# Nanobody variants against the bacterial UPF0102 protein ENI55_00915

Target, UPF0102 protein ENI55_00915: MRFGRRAELLAALSLMLKGYRILRRRFKTSTGEIDLIARRGRLLIAVEVKARQTLGQAAEAVTPGQRARIVRALEVFIAARPDCARMDIRFDVMAVRPRCWPVHLKDAWRPDA

Starting nanobody, numbered sequentially rather than by an antibody scheme: QLQLVESGGGLVQPGGSLRLSCAASGFTINDATTAWVRQPHGKGLEYIATIAAGTDETWYSDSVKGRFTISRDNAKNTLYLQMNSLKPEDTAMYYCAKTGISSSGKYRLQYKGQGTQVTVSS

None of these binders was made or assayed, so all structures and outcomes are computed predictions.

## A53L

The predicted effect of A53L was positive, and it became the best design so far. The binder's Ala53 had only grazed the target's Val76, whereas Leu53 reached Arg72 on the same helix. The longer side chain probably helped by covering surface that a methyl group could not reach.

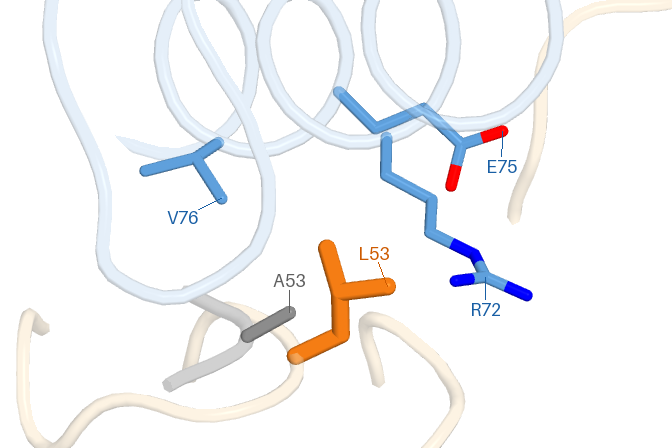
A53L is shown with the old side chain in gray, the new one in orange, and the target's Arg72, Glu75 and Val76 in blue. Throughout, dashed lines are the polar contacts of just the one model drawn; some don't hold up in repeat predictions, and the text doesn't count them.

## S103L and G105W

Together, S103L and G105W scored far below the A53L design and were dropped. The binder's Ser103 had lain loosely beside the target's C-terminal loop, while Gly105 had made a backbone-to-backbone hydrogen bond with the target's Ile89. No reliable binding arrangement was predicted afterwards. Tryptophan may have crowded the backbone pairing, but neither change was tried alone.

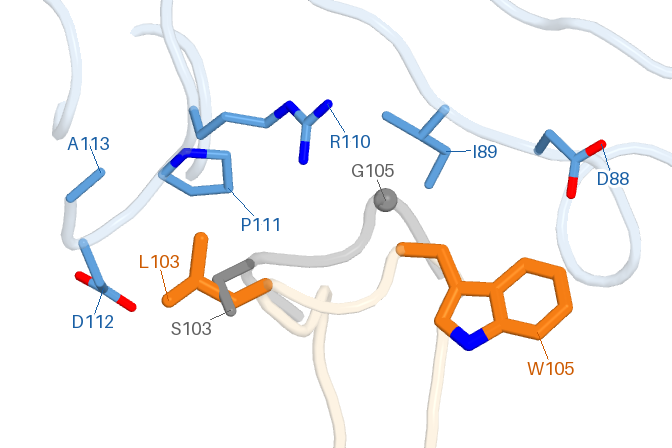
S103L and G105W appear with the target's Asp88, Ile89 and Arg110 through Ala113.

## T33N

T33N scored far above the best design so far and was carried forward with A53L. The binder's Thr33 had scarcely met the target's Glu75 and Ala79, but Asn33 rested against Glu75 and hydrogen-bonded to its backbone. The binder's Thr50 also went from packing against Ala79 to bonding with its backbone. Asparagine's polar group extends farther than threonine's, which likely let it anchor this face of the nanobody to the helix.

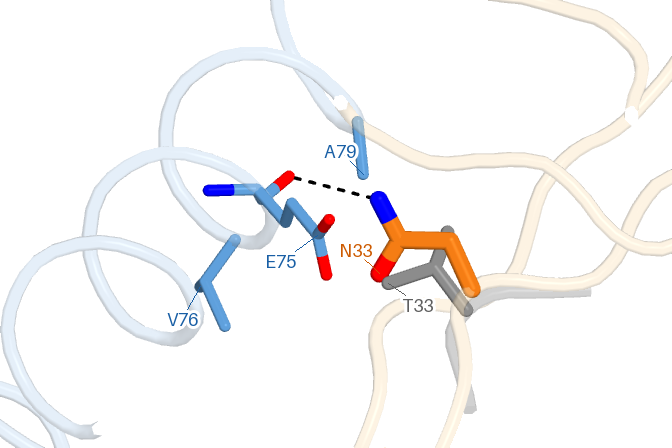
T33N is drawn beside the target's Glu75, Val76 and Ala79.

## I101E

I101E had a strongly negative predicted effect and was discarded. The binder's Ile101 had nestled among the target's Leu74, Glu75, Ile78, Ile89 and Phe91, with its backbone bonded to Glu75. The glutamate variant could not be placed with confidence. Burying a charge is costly, and this largely hydrophobic pocket between helix and strand probably offered little compensation.

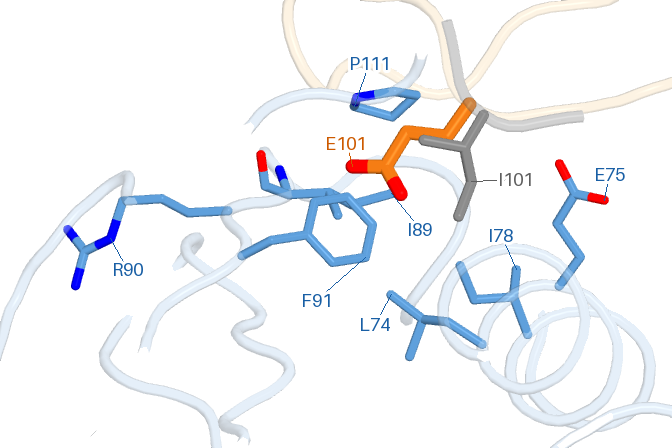
I101E is laid onto the earlier design's pose, among the target's Leu74, Glu75, Ile78, Ile89 and Phe91.

## Y107V

With Y107V, the design scored far below the best so far, so tyrosine stayed. Val107 still touched the target's Ile78 and Ala85, and the losses lay elsewhere. The binder's Asn33 lost its bond to Glu75, Ala52 left the target's Val76, and Ile101 left Phe91. The large ring may have supported the seating of the whole interface.

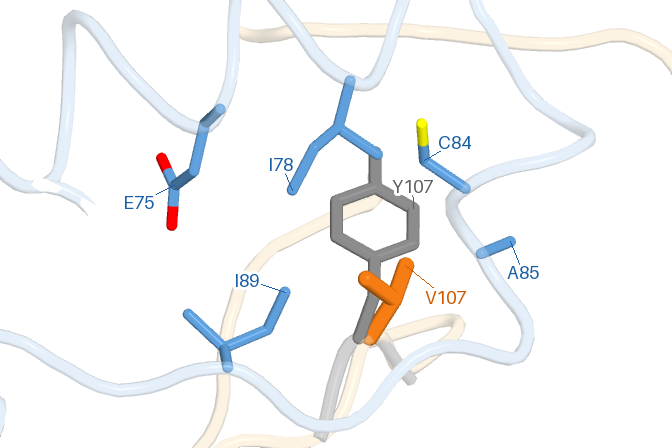
Y107V is shown near the target's Glu75, Ile78, Ala85 and Ile89.

## G54Y

The predicted effect of G54Y was negative, and glycine was retained. The backbone of the binder's Gly54 had bonded to the target's Ser30, whereas Tyr54 lay against Thr31 and Val76. The binder's Asn33, Tyr47 and Glu57 gained contacts with Ala79, Pro82 and Ala80, respectively, but Asn33 let go of Glu75 and Ala52 of Val76. The ring apparently shifted the binder, trading hydrogen bonds for less useful packing.

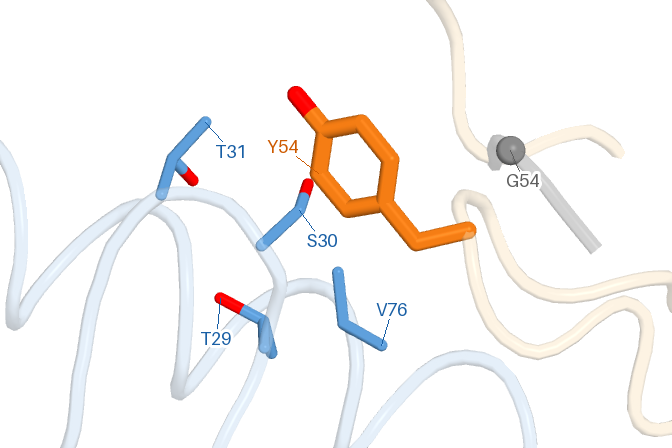
G54Y is shown with the old binder laid onto the new pose, beside the target's Ser30, Thr31 and Val76.

## K106R

K106R scored about level with the best design so far and was not adopted. Both side chains formed a salt bridge with the target's Asp88, and arginine's added packing there brought no evident benefit. The positive charge seemed to matter more than the shape carrying it.

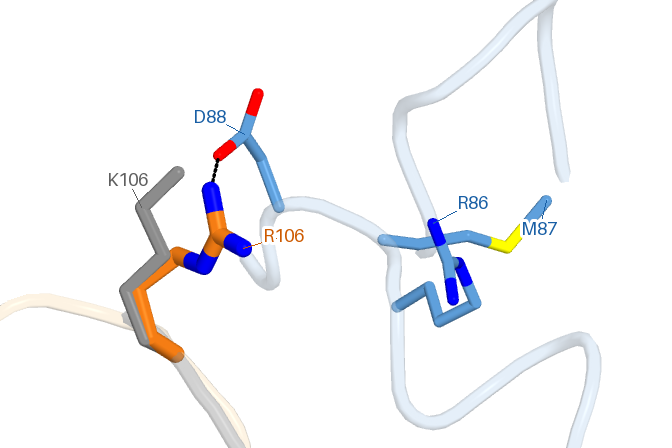
K106R appears alongside the target's Arg86, Met87 and Asp88.

## N33R

For N33R, the predicted effect was strongly negative, and asparagine stayed. The binder's Asn33 had bonded to the backbone of the target's Glu75, but arginine gave no dependable model of the complex. Although a positive charge near glutamate might look attractive, arginine was probably too long for a site that suited a compact amide.

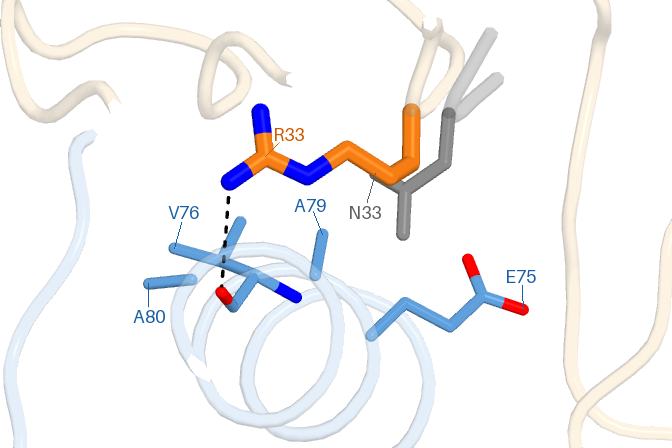
N33R is drawn with the target's Glu75, Val76, Ala79 and Ala80.

## L53Y

L53Y scored below the best design so far and was set aside. By this stage, the binder's Leu53 contacted the target's Thr31, Arg72, Glu75 and Val76, of which Tyr53 kept only Thr31 and Val76. Much as with G54Y, the binder's Asn33 moved from Glu75 to Ala79, Glu57 met Ala80, and Ala52 lost Val76. Leucine seemed to offer more reach than alanine without the disruption of a rigid ring.

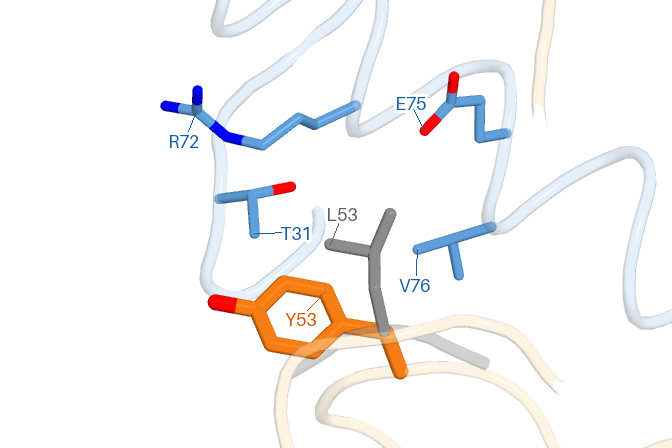
L53Y is shown among the target's Thr31, Arg72, Glu75 and Val76.

## S103F

S103F had a negative predicted effect and was not kept. The binder's Ser103 had rested against the target's Ala113, and Phe103 reached Arg110 as well. The binder's Asn33, Tyr47 and Glu57 gained the same contacts as in G54Y. However, Asn33 lost its bond to Glu75, while Ala52 and Leu53 parted from the target's Val76 and Arg72. Extra bulk against the terminal loop may have unsettled the grip on the helix.

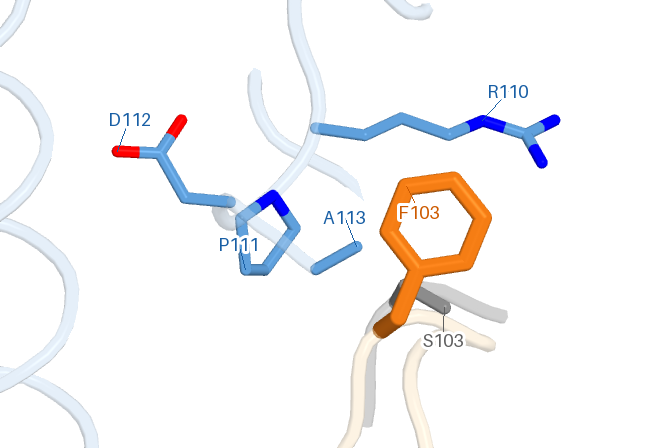
S103F appears beside the target's Arg110, Pro111, Asp112 and Ala113.

## Y107H

The design carrying Y107H scored far below the best so far and was dropped. His107 preserved the contacts with the target's Ile78 and Ala85, and the only loss was between the binder's Ile101 and the target's Phe91. Valine had caused that loss too, suggesting that tyrosine helped seat Ile101, though the contacts did not fully explain so large a drop.

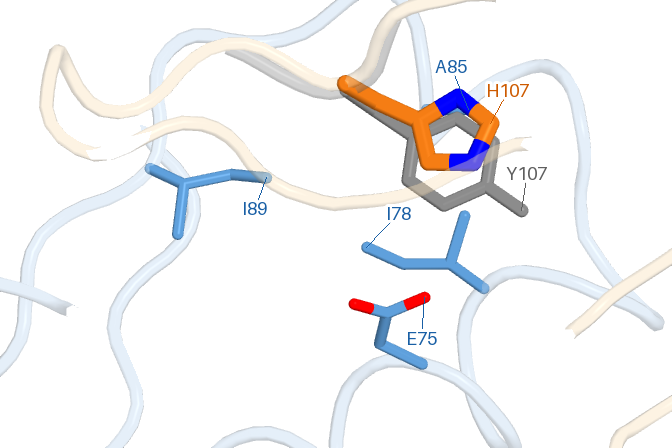
Y107H is drawn near the target's Glu75, Ile78, Ala85 and Ile89.

## T50L and I101L

The combined predicted effect of T50L and I101L was strongly negative, and neither was kept. The binder's Leu50 touched the target's Ala79 but, lacking a hydroxyl, lost the hydrogen bond. Leu101 kept its backbone bond to the target's Glu75 and its packing against Glu75 and Ile89, yet no longer reached Leu74, Ile78 or Phe91. The missing bond, the poorer fit of a differently branched side chain, or both could have been responsible.

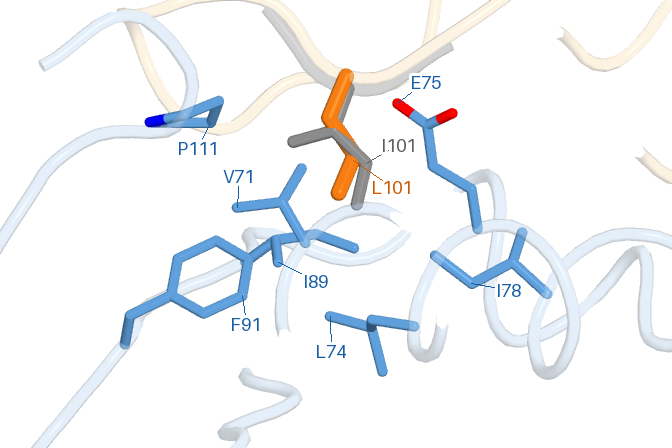
I101L is shown among the target's Leu74, Glu75, Ile78, Ile89 and Phe91.

## G100N and G105W

Pairing G100N with G105W scored far below the best design so far, so both glycines remained. The binder's Gly100 had only brushed the target's Glu75, while Gly105 had paired with the backbone of Ile89. No trustworthy pose emerged. Both designs containing Trp105 ended this way, which cast suspicion on it without isolating it.

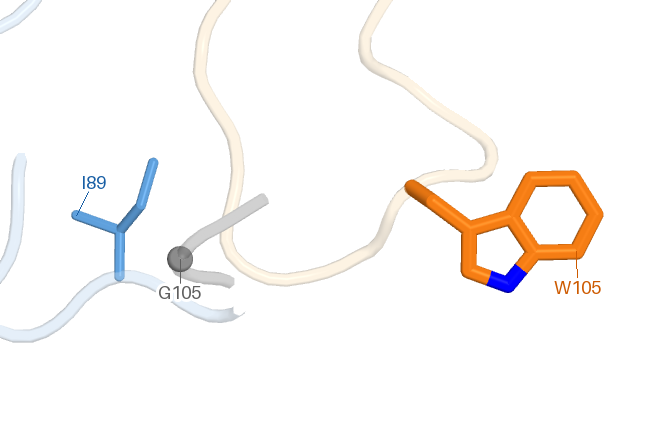
G105W is laid onto the earlier design's pose, next to the target's Ile89.

## G54A and W59K

G54A with W59K had a strongly negative predicted effect, and both were discarded. The binder's Gly54 had bonded to the target's Ser30, and Trp59 had covered Ala80 and Pro82, but the variant's placement was uncertain. Lysine lacks the flat face that suits packing against proline, and alanine may have strained the loop. Their contributions could not be separated.

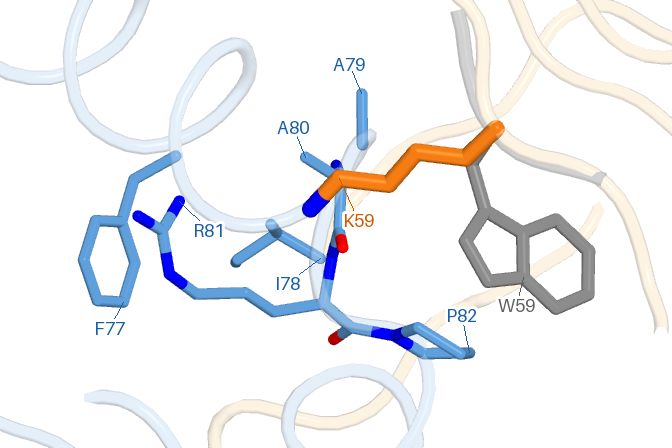
W59K is laid onto the earlier design's pose, by the target's Phe77 through Pro82.

## E57I and S102T

E57I and S102T together scored above the best design so far and were carried forward. The binder's Ile57 only skimmed the target's Val76, as glutamate had, and now also Ala80. Thr102, like serine, hardly touched the target's Pro111. The clearest gain was indirect, as the binder's Thr55 settled against Val76. A small adjustment of the loop may have helped, but neither change could be credited alone.

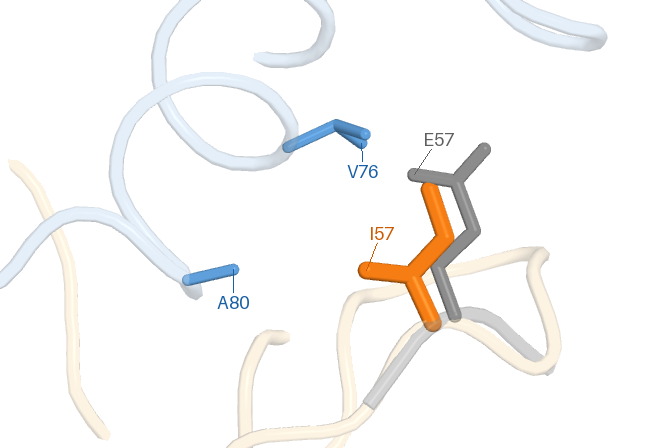
E57I appears with the target's Val76 and Ala80.

## N33T

The reversal N33T scored far below the best design so far, and asparagine was retained. The binder's Thr33 made only glancing contact with the target's Glu75, without the backbone hydrogen bond, and Thr50 lost its bond to Ala79. This mirrored T33N and supported the inference that these bonds depended on Asn33.

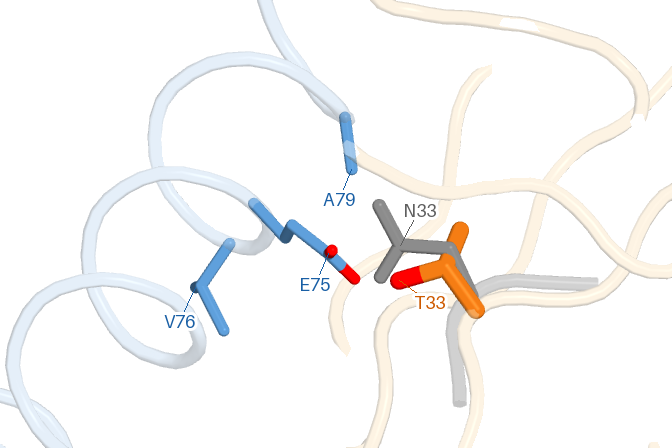
N33T is drawn beside the target's Glu75, Val76 and Ala79.

## The design with T33N, A53L, E57I and S102T

The best design overall carried T33N, A53L, E57I and S102T. It scored far above the starting nanobody, and its interface was predicted with confidence.

Final sequence: QLQLVESGGGLVQPGGSLRLSCAASGFTINDANTAWVRQPHGKGLEYIATIALGTDITWYSDSVKGRFTISRDNAKNTLYLQMNSLKPEDTAMYYCAKTGITSSGKYRLQYKGQGTQVTVSS

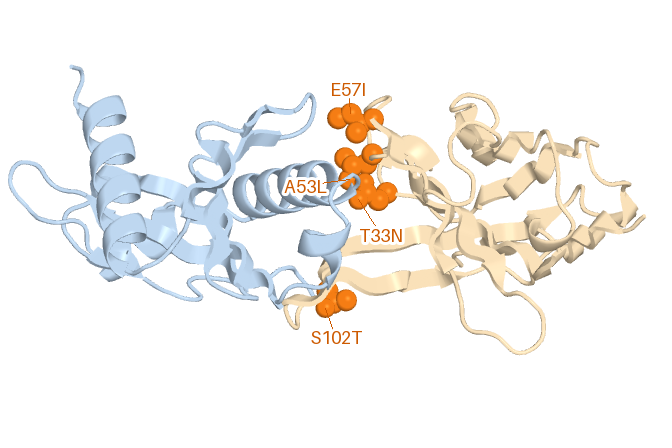
The whole final complex is shown with the target in pale blue, the binder in pale orange, and side chains that differ from the start as orange spheres.

## What this target wants from a binder

The predictions favored a binder that held the target's helix through compact polar side chains, with Asn33 and Thr50 bonding to the backbone of Glu75 and Ala79. They also favored isoleucine at binder position 101 in the hydrophobic pocket, leucine at 53 against Arg72, Glu75 and Val76, and tyrosine at 107 over Ile78 and Ala85. Either lysine or arginine at 106 suited the target's Asp88, and Ile57 and Thr102 were favored as a pair.

The best design also kept Trp59 over the target's Ala80 and Pro82, and glycines at 54 and 105 for backbone bonds to Ser30 and Ile89, although the evidence for 59 and 105 came only from paired changes. The predictions disfavored glutamate at 101, threonine or arginine at 33, smaller residues at 107, and aromatic rings at 53, 54 or 103, where new packing came at the expense of the Asn33 hydrogen bond.